The target was large ribosomal subunit protein eL31 from Candidatus Bathyarchaeota.

Target sequence: MAKEAEKTREEKAQEAEEVEEEEAISKIEAVEERVYTISLAKAWRAPRPVRTPRAVREIKSFIQRHMKPEEIKIDGKLNEFVWRRSIEKPPRRVRIKAAKDKDGVVWVFLAERAG

Starting nanobody, numbered sequentially along the chain: AVQLQASGGGFVQPGGSLRLSCAASGFTSSIVAMGWFRQAPGKEREFVSAISWILDKTYYADSVKGRFTISRDNSKNTVYLQMNSLRAEDTATYYCAAGEQFRLDSEYYDYWGQGTQVTVSS

Every structure and binding outcome described here was computed rather than measured.

For the candidate carrying I54K, predicted association with the target was strongly disfavored relative to the starting design, which remained the template (the best design so far). The binder's Ile54, in CDR2, lay against target Glu33, Arg34 and Val35 on a strand. The lysine variant had no reliable bound model, possibly because it put a positive charge near target Arg34 in place of a compact nonpolar group.

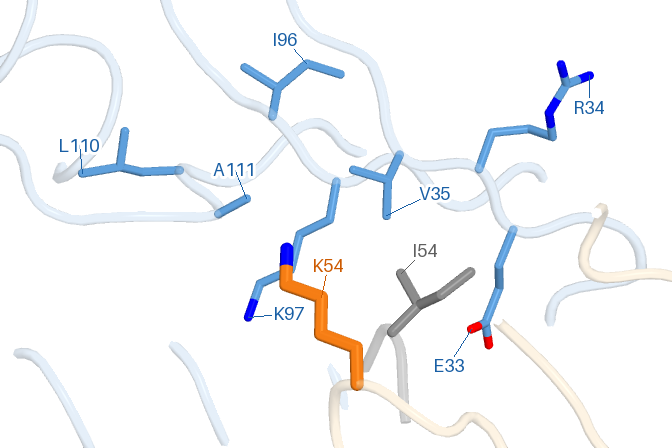
I54K overlaid on the template's pose near target Glu33, Arg34 and Val35, with the old side chain gray, the new one orange and target residues blue. Dashes in these pictures mark polar contacts in a single prediction; some don't hold up in repeat predictions, and the text doesn't count them.

Status of K57Q: predicted affinity was greatly diminished versus the template. Lys57 in CDR2 rested on target Ile25 and hydrogen-bonded to the backbone of Ile25, Ser26 and Ile28, where a helix gave way to a loop. The variant could not be placed with confidence. Backbone carbonyls at a helix end tend to favor a positive charge, which neutral glutamine may have been unable to replace.

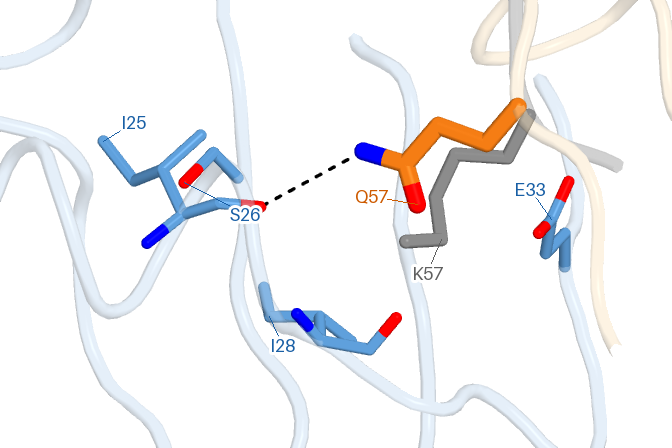
K57Q beside target Ile25, Ser26, Ile28 and Glu33.

When the binder carried I54L, its modelled affinity fell steeply. Leucine kept the size and nonpolar character of isoleucine while moving the branch point, yet no dependable complex emerged. The original contacts with target Glu33, Arg34 and Val35 did not explain so large a loss on this template.

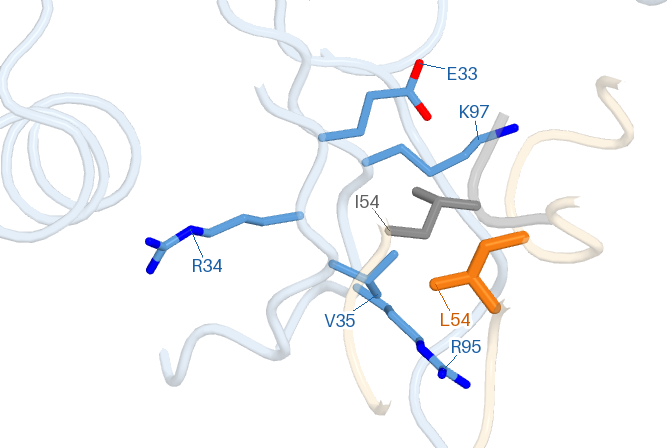
I54L with target Glu33, Arg34, Val35 and Lys97.

With L55E engineered into it, the binder was predicted to be a far looser partner. Leu55 in CDR2 sat against target Ile25, Glu33 and Lys97, whereas the glutamate variant's position was uncertain. A carboxylate probably suited neither nonpolar Ile25 nor acidic Glu33, despite the nearby lysine.

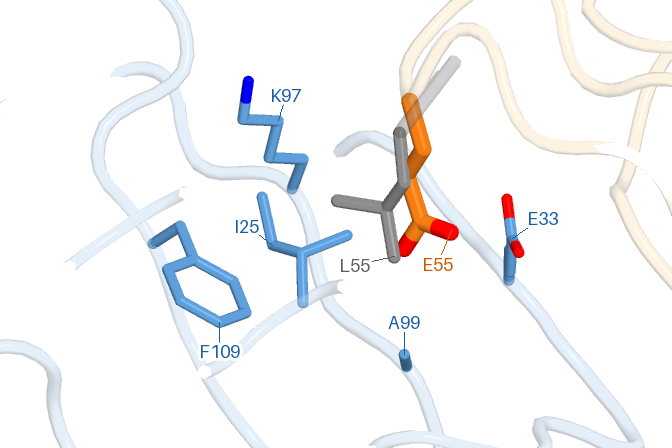
L55E overlaid on the template's pose near target Ile25, Glu33 and Lys97.

As for the K57H candidate, it was expected to bind much worse than the template. No convincing bound arrangement was found. Histidine is shorter and stiffer than lysine and mostly uncharged, so it may have failed to reproduce the hydrogen bonds to the backbone of target Ile25, Ser26 and Ile28.

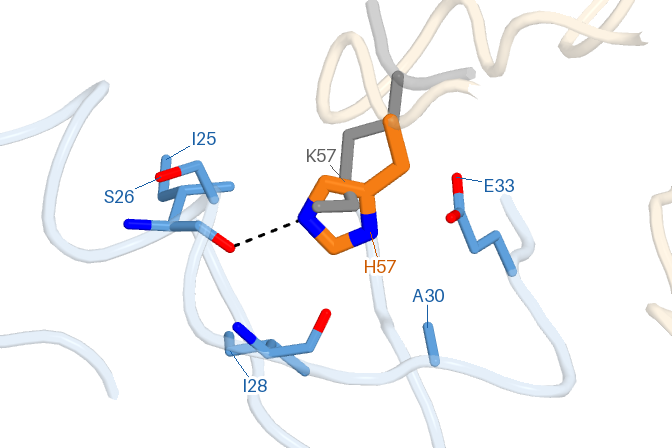
K57H near target Ile25, Ser26 and Ile28.

For the binder carrying F102M, computed association was favored over the template, and this candidate took its place. Phe102 in CDR3 had lain along target Val31, Glu32 and Glu33, with a backbone-to-backbone hydrogen bond to Glu33. Methionine kept these contacts and also reached target Ala30, while the binder's Ile54 gained contact with target Lys97. A flexible nonpolar chain may have followed the strand better than a rigid ring.

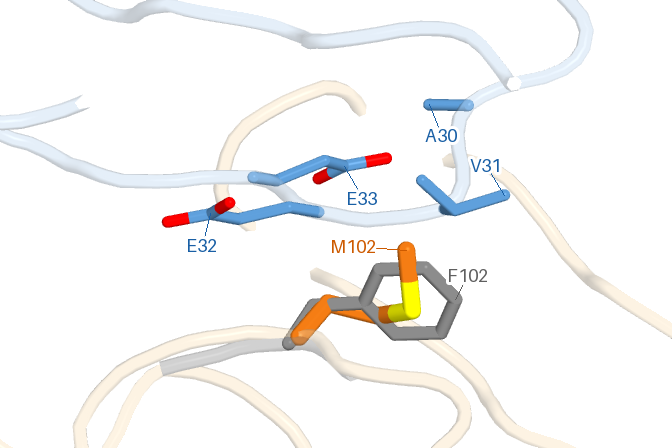
F102M along target Ala30, Val31, Glu32 and Glu33.

Status of R103N: predicted affinity improved over the template, and the edit was carried forward. The binder's Arg103 had leaned on target Glu32 and formed a salt bridge with it, whereas asparagine only grazed Val31 and Glu32. Next door, however, the binder's Leu104 gained a backbone-to-backbone hydrogen bond with target Val31. The smaller residue plausibly let CDR3 settle against the strand, a pairing that appeared to outweigh the lost salt bridge.

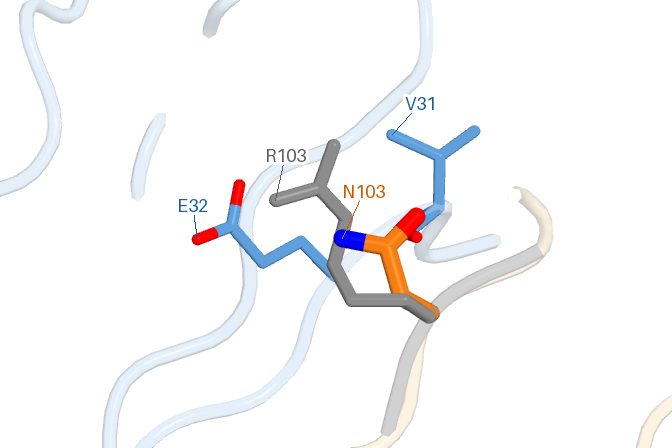
R103N beside target Val31 and Glu32.

When the binder carried L104R, its computed affinity rose, making this candidate the template. Arginine preserved leucine's packing and backbone pairing with target Val31, and added a salt bridge to Glu29 and a hydrogen bond to the backbone of Ala30. The binder's Tyr59 also came into contact with target Glu29. Arginine likely suited the site because its hydrocarbon stem could stand in for leucine while its charged tip reached the acidic loop.

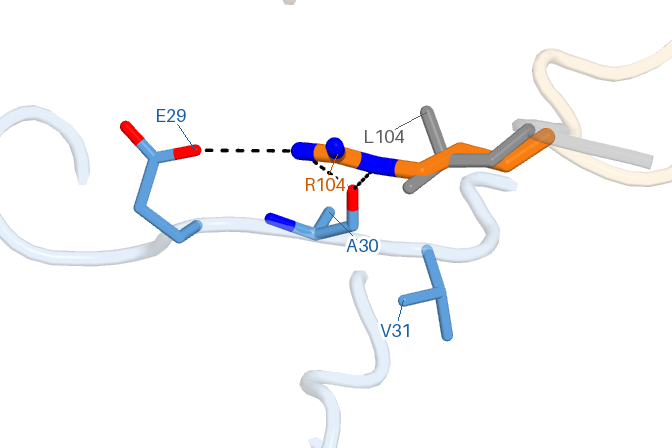
L104R with target Glu29, Ala30 and Val31.

With L55F built in, the binder was modelled as an essentially unchanged partner, so the template kept Leu55. Phenylalanine maintained the contacts with target Ile25, Glu33 and Lys97 and extended to Ala98, Ala99 and Phe109. The site apparently had room for a larger hydrophobic group, but the wider contact brought no clear predicted benefit.

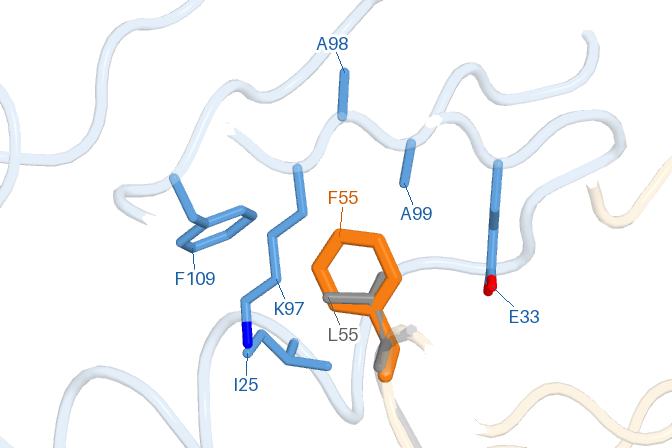
L55F among target Ile25, Glu33, Lys97, Ala98, Ala99 and Phe109.

The L55K candidate, for its part, was predicted to bind far worse than the template. Leucine's fit against target Ile25, Glu33 and Lys97 gave way to an ill-defined complex. Both charges had now fared poorly here, suggesting that the patch called for nonpolar packing even though charged residues bordered it.

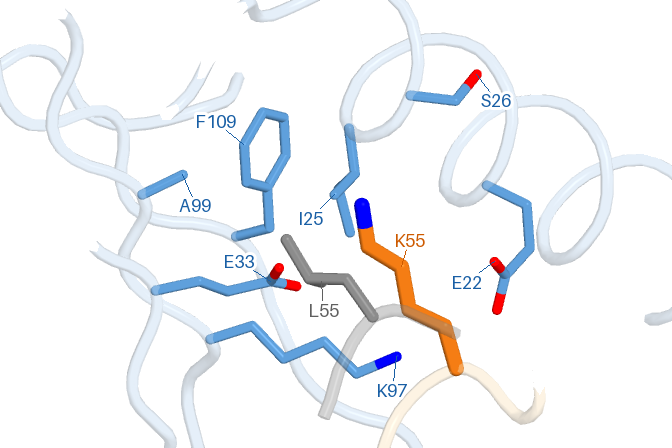
L55K near target Glu22, Ile25, Glu33 and Lys97.

For the candidate carrying R104G, modelled association was heavily disfavored relative to the template, and its placement was unreliable. Glycine had no side chain to pair with target Glu29 or cover Val31. Its flexibility may also have loosened the backbone pairing between CDR3 and the target strand.

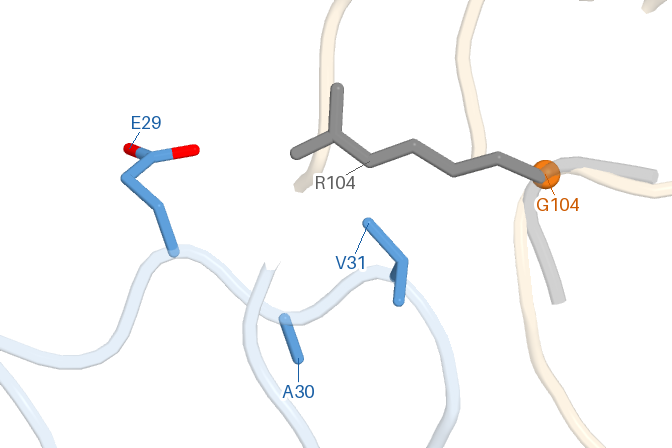
R104G overlaid on the template's pose near target Glu29, Ala30 and Val31.

Status of I54E: computed affinity dropped sharply versus the template. The binder's Ile54 touched target Glu33, Arg34, Val35 and Lys97, but glutamate yielded no trustworthy model, even with basic residues close by. Taken with I54K, this suggested that the position relied on packing against the hydrocarbon parts of those side chains more than on their charges.

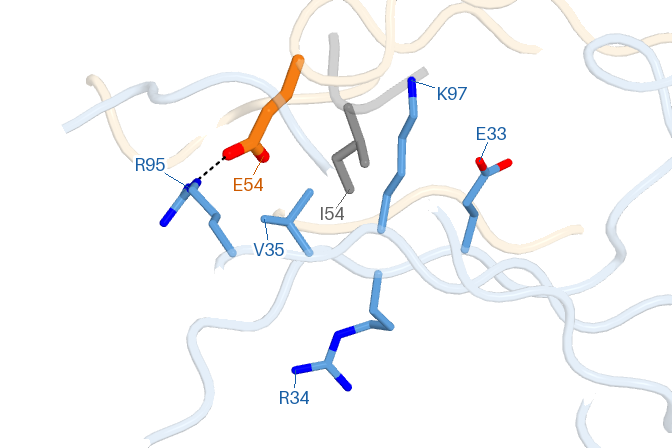
I54E beside target Glu33, Arg34, Val35 and Lys97.

When the binder carried L55V, its expected affinity fell far below the template's, and the bound geometry was unresolved. Valine is nonpolar but shorter than leucine and branched close to the backbone, so it probably could not span target Ile25, Glu33 and Lys97 as leucine and phenylalanine had.

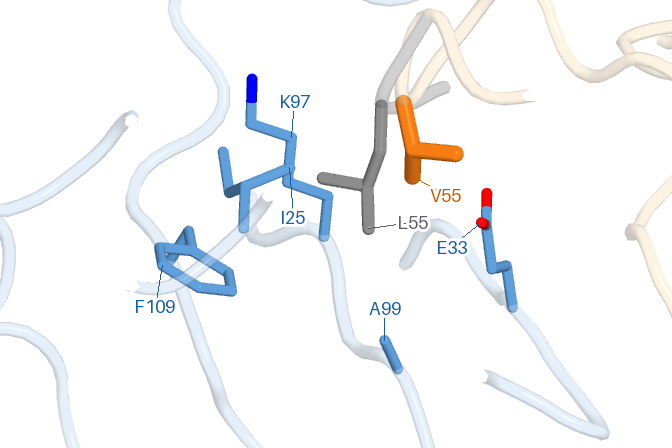
L55V overlaid on the template's pose near target Ile25, Glu33 and Lys97.

With Y59L introduced, the binder was predicted to be a much looser partner than the template. Tyr59 in CDR2 lay against target Glu29, Ala30 and Glu33 and hydrogen-bonded to Glu33. The leucine variant lacked a credible bound structure. Loss of the ring, the hydroxyl or both could have been responsible, since the edit removed them together.

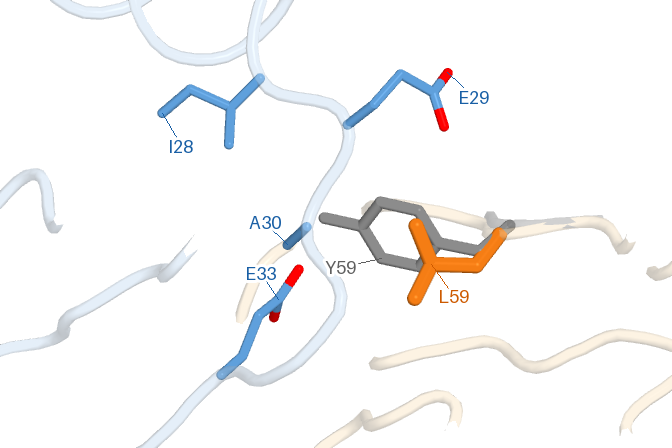
Y59L overlaid on the template's pose near target Glu29, Ala30 and Glu33.

As for K57I, that candidate was computed to bind far worse, with no well-defined position on the target. In the template, Lys57 touched target Ile25 and hydrogen-bonded to the backbone of Ile25 and Ile28. An isoleucine side chain cannot donate such bonds. Alongside glutamine and histidine, it pointed to a need for lysine's reach and charged tip.

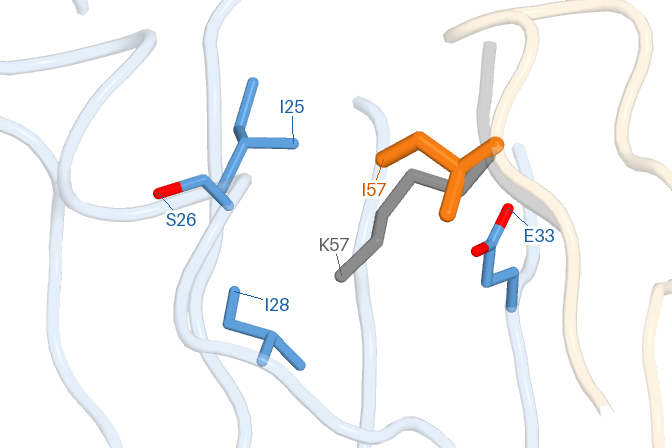
K57I overlaid on the template's pose near target Ile25, Ser26 and Ile28.

For the binder carrying I54L, this time on top of the CDR3 edits, predicted association was on par with the template, which kept Ile54. Leucine met the same target residues as isoleucine: Glu33, Arg34, Val35 and Lys97. The same edit had been very costly in the starting design, so a better-anchored CDR3 may have made a small change of shape in CDR2 tolerable.

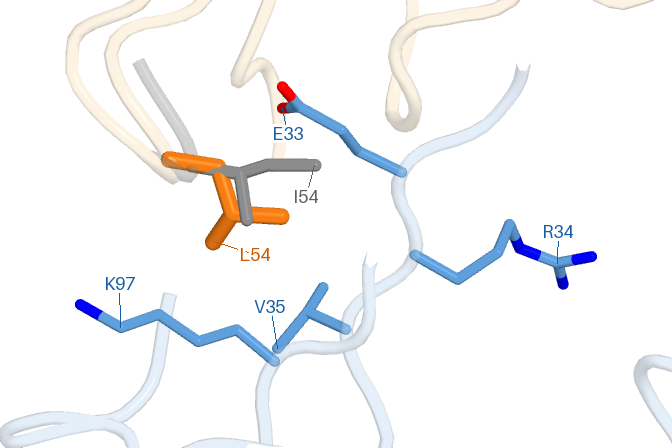
I54L against target Glu33, Arg34, Val35 and Lys97.

The best design overall was F102M/R103N/L104R. It was predicted to bind far better than the start, and its interface was modelled with moderate confidence.

Final sequence: AVQLQASGGGFVQPGGSLRLSCAASGFTSSIVAMGWFRQAPGKEREFVSAISWILDKTYYADSVKGRFTISRDNSKNTVYLQMNSLRAEDTATYYCAAGEQMNRDSEYYDYWGQGTQVTVSS

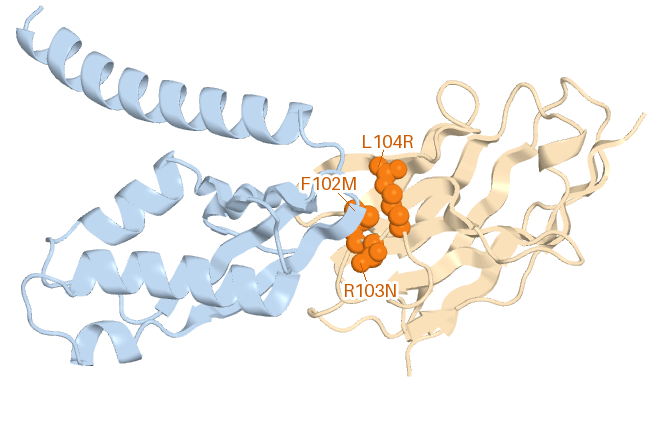
The whole final complex, with the target pale blue, the binder pale orange and the F102M/R103N/L104R side chains as orange spheres.

The predictions favored a binder whose CDR3 backbone paired with the target strand at Val31 and Glu33. In that loop they preferred flexible, nonpolar methionine at 102, asparagine over arginine at 103 despite the lost salt bridge, and arginine at 104 to cover target Val31 and reach Glu29. In CDR2 they favored isoleucine at 54 (or leucine, once CDR3 carried its edits), leucine or phenylalanine at 55, lysine at 57 for the target's helix end, and tyrosine at 59 for packing and a hydrogen bond to target Glu33. The binder's Ser52 and Gln101 contacted target Glu33 and Arg34, respectively, but were never varied. The predictions argued against either charge at binder positions 54 and 55, a short side chain at 55, replacing Lys57 or Tyr59, and glycine at 104.